User: What surface does this nanobody cover on its target, an Lrp/AsnC family transcriptional regulator from the Terrabacteria group?

Target: MIQLDETDQAILLELQKDCRQTYADIAHKVGLSAATVHARVKNLERRSIIQGYSARVNAAALGLSTLAFIQVRLENNSNCMLVAPNFIQFPEVEECHSIAGDVDVMLKVRTPNPHALEMLLYRVKQVPGVVRTNTLVTLSTAFEHQPLEPTQNA

Starting binder: EVQLLESGGGEVQPGGSLRLSCAASGFTFSKYIMSWYRQAPGKQREWVSIITPGGRIGYAESVKGRFTISRDNAKNTLYLQMSSLRAEDTAVYYCARLDIITTDSGGITISYYWGQGTLVTVKP

The predicted pose of the binder on its target:
């Protein structure tokens, strides 16, 4: 098992800020050669520490101005592993998480407006095994998608 | 008649790779949500990965970063590329078609069509 050293951590931080930087750009910032950065990045990809690269898109520009979190409680006898993946059928659902506590699933959803959210809630409640939902509509978002910094001793 | 036929299972060393295939027939493959499930001896069947017609993909936490689901609609085939295999991945792997039906009253019925399964064994 290979731990992340300070060099890997610095490279990961730069990639999280801007993944379209060249390896030469990153190398200048972290004090290495471009070849060394390239080798480190390939290793991080091979180990699935870097899981992919993607663009971030402004949800409001796509007309998706309502952000909400839906807490879902499932029947005690439900096979949660079969039920939770089914929420992928709803394109409004950006994230689906199993959680510990009184509820079983947390959905992060984006809809055009509150009426569309209401229609989505109706459909979520119709999924077999769903007993109850509780919806938390966001008023505003102070920040999202901040770079993940290693712990002090990582 | 709907048929799902898995293949590509076998024995592999820890850290090895396998690619599973699921040949589908008897339905319009490109219209359906497809998934992989697995069942280890003495355990309940569990979800592994899922892919929608529109290309949205989900993975169980235990396989995220190691397994890649894909589909080839021209060949009516679902794939699971497995890498960095562990002893805990030993199981019979099942291809599944997920049917979601909205009733006239607005209810939703979810059912599964299952393949026969293909055995993956990761040697200790």
């Amino acid at each position: 098992m290979i731990q992340l050293d300070e060099t890997d951590q610095a490279i990961l931080l730069e990639l999280q800020k801007d993944c379209r930087q060249t390896y030469a750009d990153i190398a200048h910032k972290v004090g290495l050669s471009a070849a060394t950065v390239h080798a480190r990045v390939k290793n991080l990809e091979r180990r699935s520490i870097i899981q992919g690269y993607s663009a971030r898109v402004n949800a409001a520009a796509l007309g998706l101005s309502t952000l909400a979190f839906i807490q879902v409680r499932l029947e005690n006898n439900s096979n949660c592993m079969l039920v939770a993946p089914n929420f992928i059928q709803f394109p409004e659902v950006e994230e689906c998480h199993s959680i510990a506590g009184d509820v079983d699933v947390m959905l992060k959803v984006r809809t055009p407006n509150p009426h569309a959210l209401e229609m989505l809630l109706y459909r979520v409640k119709q999924v077999p095994g769903v007993v109850r939902t509780n919806t938390l509509v966001t008023l505003s978002t102070a920040f999202e998608h901040q770079p993940l910094e290693p712990t002090q001793n990582a | 008649e709907v048929q799902l036929l898995e293949s590509g299972g076998g024995e592999v060393q820890p850290g090895g790779s396998l690619r599973l295939s699921c040949a589908a027939s008897g339905f319009t493959f490109s219209k359906y949500i497809m998934s992989w499930y697995r069942q280890a001896p003495g355990k309940q069947r569990e979800w592994v990965s899922i892919i929608t017609p529109g290309g949205r993909i989900g993975y169980a936490e235990s396989v995220k970063g190691r397994f890649t689901i894909s589909r080839d609609n021209a060949k009516n085939t679902l794939y699971l590329q497995m890498s960095s295999l562990r002893a805990e991945d030993t199981a019979v792997y099942y291809c599944a078609r997920l049917d979601i039906i909205t009733t006239d009253s607005g209810g939703i019925t979810i059912s599964y069509y299952w393949g026969q399964g293909t055995l993956v064994t990761v040697k200790p």

Reply: It covers a largely helical patch, chiefly target residues Met81 to Val93 and the area around Gln126 and Pro128. All three binder CDR loops take part, along with some framework. Every structure and outcome here is computed, and none comes from measurement. Each step mutates the baseline, the best binder so far, and is compared with it.

User: What do I57V and I100H do together?

Reply: Ile57 in CDR2 grazes target Ile88, and Ile100 in CDR3 rests against target Gln89. The pair ranks worse and is dropped. The variant cannot be placed reliably on the target, so contacts offer no explanation.

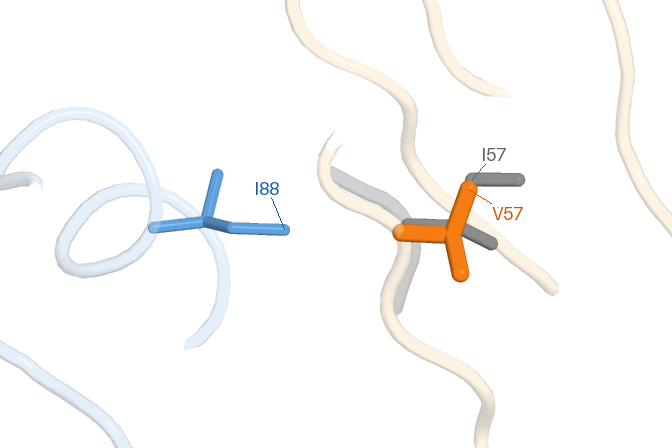
I57V beside target Ile88, with the old side chain gray, the new one orange and the target blue. The close-ups each come from a single predicted structure, whose polar contacts are dashed; some don't hold up in repeat predictions, and the text doesn't count them.

User: What about R56V with Y112K?

Reply: Arg56 in CDR2 hydrogen-bonds to the target backbone at Ile88, Phe90 and Val93, and lies against Ile88 and Pro91. Tyr112 in CDR3 bonds to the backbone of target Leu82. This variant is a far poorer predicted binder, with no dependable pose. Valine cannot make arginine's hydrogen bonds, a plausible cause, though the pairing leaves that unproven.

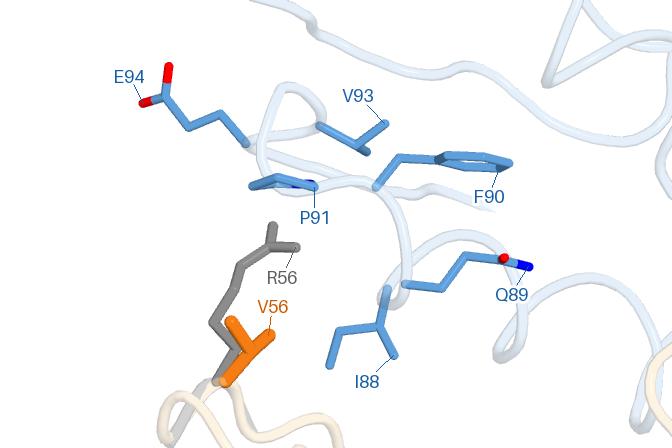
R56V laid onto the baseline pose, near target Ile88, Phe90, Pro91 and Val93.

User: And I100Q with G107K?

Reply: Both are in CDR3, where Ile100 meets target Gln89 and Gly107 brushes target Gln126. The step is computed to be favorable and becomes the baseline. Gln100 and Lys107 only skim those same partners. Polar side chains may suit these polar neighbors, but the contacts do not show which mutation helps.

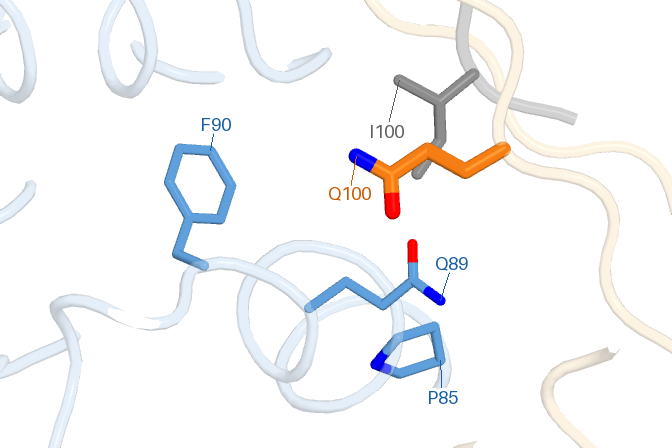
I100Q with target Pro85, Gln89 and Phe90.

User: How does L98F fare?

Reply: Leu98 in CDR3 sits against target Pro85. The ranking is essentially unchanged, so the baseline keeps leucine. Phe98 leans on target Asn86 instead, apparently trading one contact for another of similar worth.

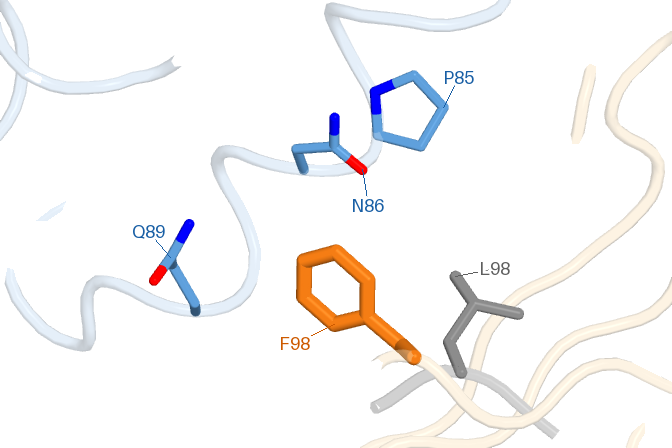
L98F with target Pro85, Asn86 and Gln89.

User: What happens with I110L?

Reply: Ile110 in CDR3 nestles against target Pro85 and Asn86. Leucine ranks worse and is set aside. It keeps the Asn86 contact but loses Pro85. The two side chains are isomers, so shape probably matters here: isoleucine branches closer to the backbone.

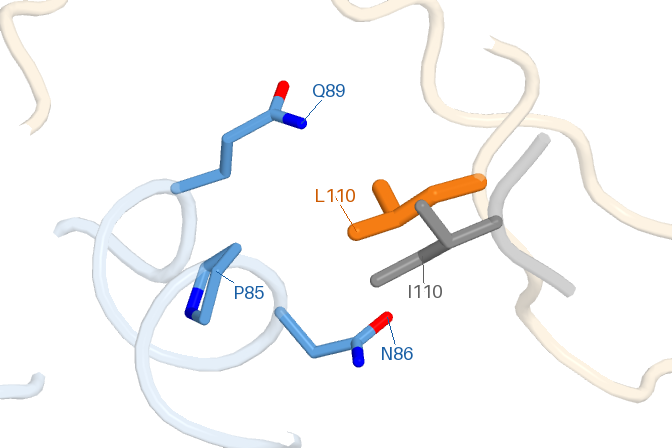
I110L with target Pro85, Asn86 and Gln89.

User: What about L98K plus T103D?

Reply: Leu98 touches target Pro85, while Thr103, also in CDR3, has no lasting partner. The result is a better predicted binder, and both mutations carry forward. Lys98 hydrogen-bonds to target Asn86, whose amide oxygen can accept a bond from an amine, and Asp103 makes no consistent contact. The new bond is a reasonable explanation, although neither mutation is tested alone.

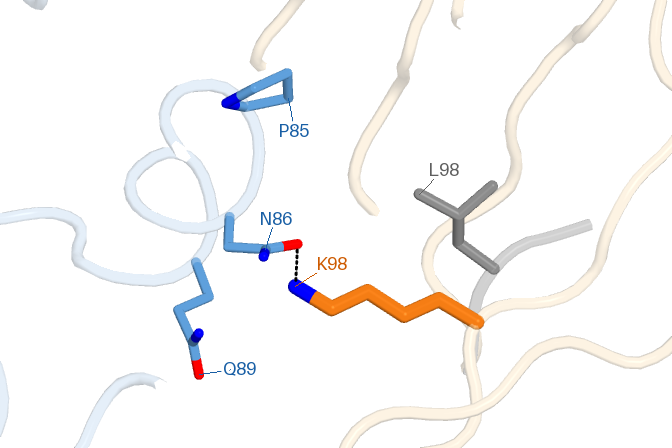
L98K with target Pro85, Asn86 and Gln89.

User: And Q100S?

Reply: In the current baseline, Gln100 hydrogen-bonds to target Gln89. Serine ranks better and joins the baseline. It keeps that bond, and binder Lys98 now also settles against target Asn86. A shorter side chain may make the bond with less loss of freedom while leaving its neighbor more room.

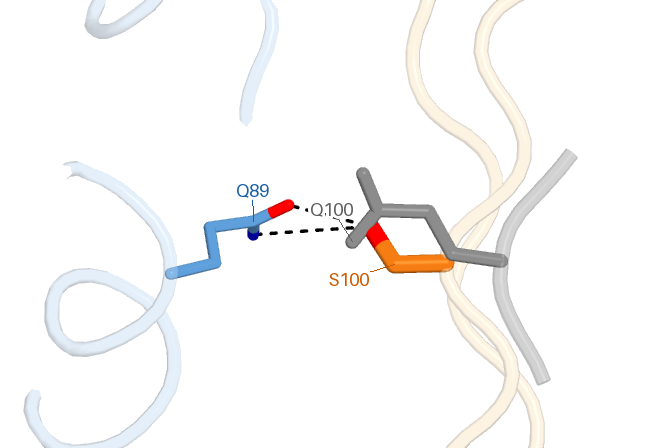
Q100S with target Gln89.

User: What does G106P do?

Reply: Gly106 in CDR3 makes only glancing contact with target Gln126. The mutation is computed to be strongly unfavorable. Pro106 has no stable partner, and other binder residues suffer: Lys98 loses its packing against target Asn86, Ser100 its bond to target Gln89, and Ile108 its contact with target Pro128. Proline restricts the backbone, so it probably reshapes the loop.

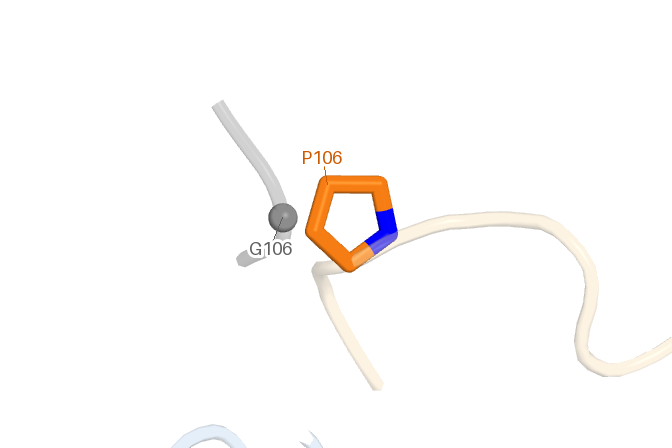
G106P, with no target residue near enough to be drawn.

User: How about I110H with Y112K?

Reply: Ile110 now lies against target Asn86 and Pro128, and Tyr112 hydrogen-bonds to Asn86. This pair is a poorer predicted binder. His110 keeps only Pro128, and Lys112 finds no regular partner. Binder Lys98 stops pressing on target Asn86, Ser100 loses its bond to target Gln89, and Ile108 leaves target Gln126. CDR3 seems to loosen, through either mutation or both.

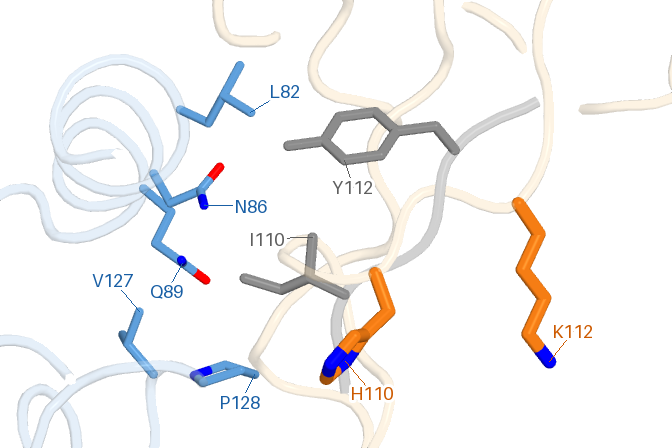
I110H and Y112K with target Leu82, Asn86, Gln89 and Pro128.

User: And T52Y with I110M?

Reply: Thr52 in CDR2 abuts target Ile88, and Ile110 spans target Asn86 and Pro128. The variant ranks far worse. Its position on the target is uncertain, so crowding by the much larger tyrosine is only a guess, and methionine may contribute too.

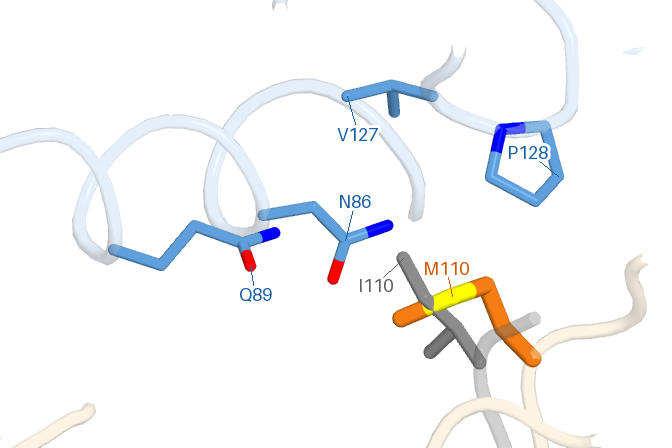
I110M laid onto the baseline pose, near target Asn86, Val127 and Pro128.

User: What if I110M comes with G106N instead?

Reply: Gly106 brushes target Gln126, and Ile110 still meets target Asn86 and Pro128. The combination is computed to be very unfavorable. Yet Asn106 reaches target Tyr122, and Met110 adds target Val127 to the old contacts, while binder Ile108 loses target Pro128. Added contacts need not mean a better fit. The loop may depend on glycine's backbone freedom, isoleucine's shape, or both.

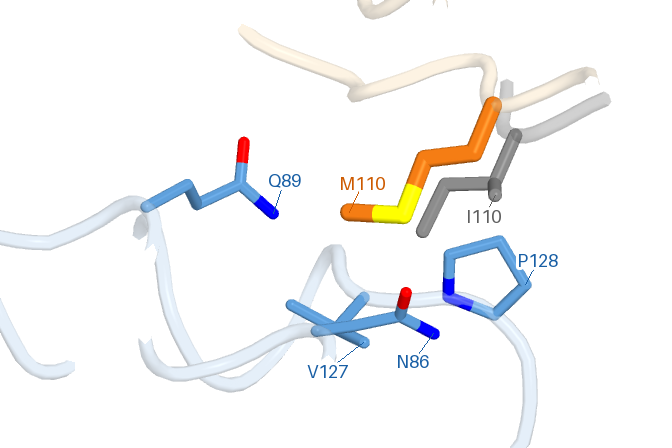
I110M with target Asn86, Gln89, Val127 and Pro128.

User: How do R56K and I110L fare?

Reply: Arg56 bonds to the target backbone at Ile88, Phe90 and Val93 and lies along Ile88 and Pro91, while Ile110 touches target Asn86 and Pro128. Together the mutations give a much poorer predicted binder. Lys56 keeps those bonding partners and loses only Pro91, and Leu110 keeps both contacts. Arginine's flat guanidinium may fit this backbone better than an amine does, but leucine alone already carries a cost in an earlier step.

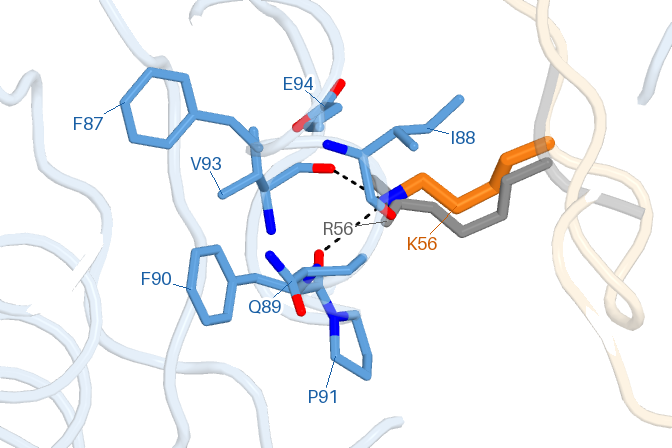
R56K with target Ile88, Phe90, Pro91 and Val93.

User: What about R56Y and Y112H?

Reply: Arg56 holds that same stretch of target backbone, and Tyr112 bonds to target Asn86. This step ranks far worse, leaving the baseline as it is. No trustworthy pose emerges. Tyrosine's single hydroxyl is unlikely to replace arginine's network of bonds, though histidine's share is unknown.

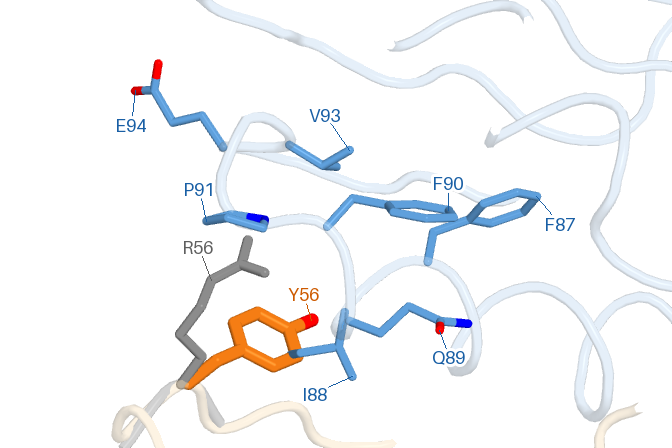
R56Y laid onto the baseline pose, near target Ile88, Phe90, Pro91 and Val93.

User: And Y112N alone?

Reply: It replaces the tyrosine that hydrogen-bonds to target Asn86. The mutation is computed to be favorable and enters the baseline. Asn112 has no persistent target contact, and binder Lys98 loses its packing against Asn86, so the contacts do not explain the gain. Tyrosine appears dispensable, which suggests that the earlier pairs involving this position may suffer mainly from their other mutation.

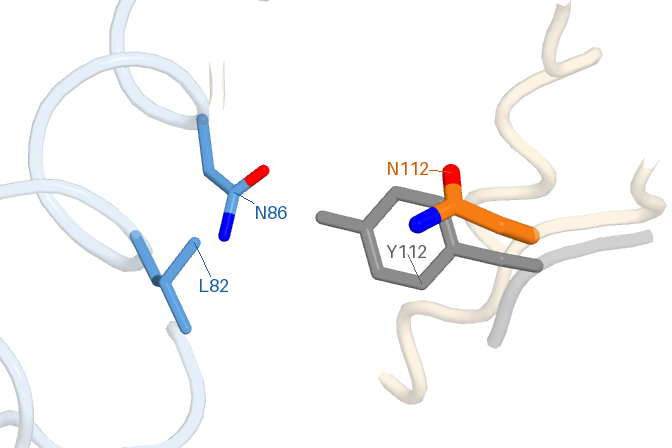
Y112N with target Leu82 and Asn86.

User: What does I110L do on this baseline?

Reply: Ile110 rests on target Asn86 and Pro128. Once again, leucine makes a poorer predicted binder. This time it keeps both partners, so no lost contact accounts for the result. A finer difference in shape or backbone preference would fit both steps.

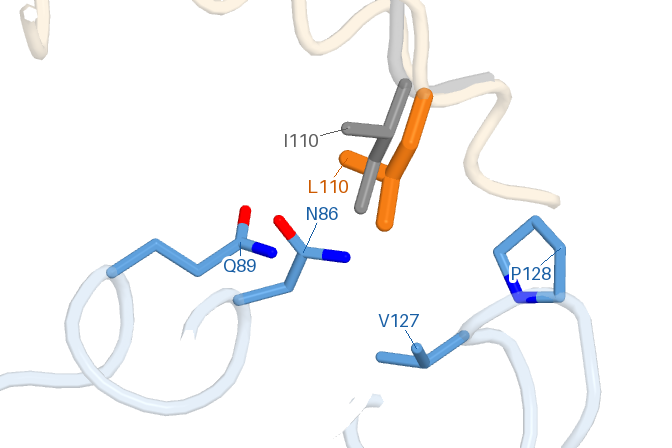
I110L with target Asn86, Gln89, Val127 and Pro128.

User: How about G58I with S105L?

Reply: Gly58 in CDR2 just reaches target Ile88, and Ser105 in CDR3 grazes target Tyr122. The pair ranks far worse and is not kept. Ile58 presses against target Pro85 and Ile88, but binder Ile50 loses its own contact with Ile88. Leu105 still only skims Tyr122. The added bulk at position 58 may displace a well-placed neighbor, although an effect of Leu105 cannot be excluded.

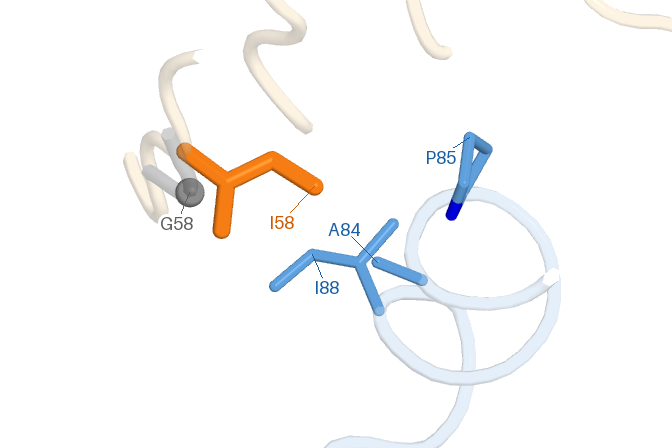
G58I with target Ala84, Pro85 and Ile88.

User: Which design ranks best overall?

Reply: The one carrying L98K, I100S, T103D, G107K and Y112N, all in CDR3. It is a far better predicted binder than the start, and its interface is modelled with confidence.

Final binder: EVQLLESGGGEVQPGGSLRLSCAASGFTFSKYIMSWYRQAPGKQREWVSIITPGGRIGYAESVKGRFTISRDNAKNTLYLQMSSLRAEDTAVYYCARKDSITDDSGKITISNYWGQGTLVTVKP

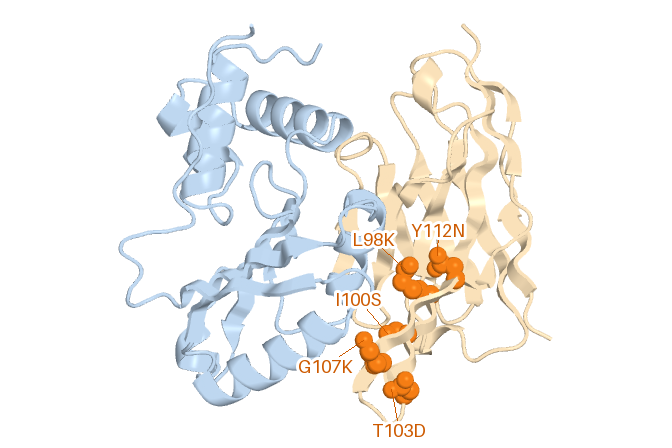
The whole final complex, with the target pale blue, the binder pale orange and the side chains that differ from the start as orange spheres.

User: So what does this target want from a binder?

Reply: The predictions favor arginine at binder position 56, bonding to the target backbone at Ile88, Phe90 and Val93. Beside it, binder Trp47, Ile50 and Thr52 cover the nonpolar patch of target Pro85 and Ile88. Binder Ile33 meets target Gln89, and the backbone of binder Gly65 bonds to target Ser48.

In CDR3, they favor polar partners for the target's amides: Lys98 for target Asn86 and a small Ser100 for target Gln89. Binder Ile108 and Ile110 supply hydrophobic contact around target Pro128, with isoleucine preferred over leucine at 110. Asparagine is preferred over tyrosine at binder position 112, while the separate worth of Asp103 and Lys107 is unknown.

The predictions argue against proline in place of binder Gly106. With less certainty, since these mutations come in pairs, they also argue against replacing Arg56, putting asparagine at 106, or adding bulk at binder positions 52 and 58.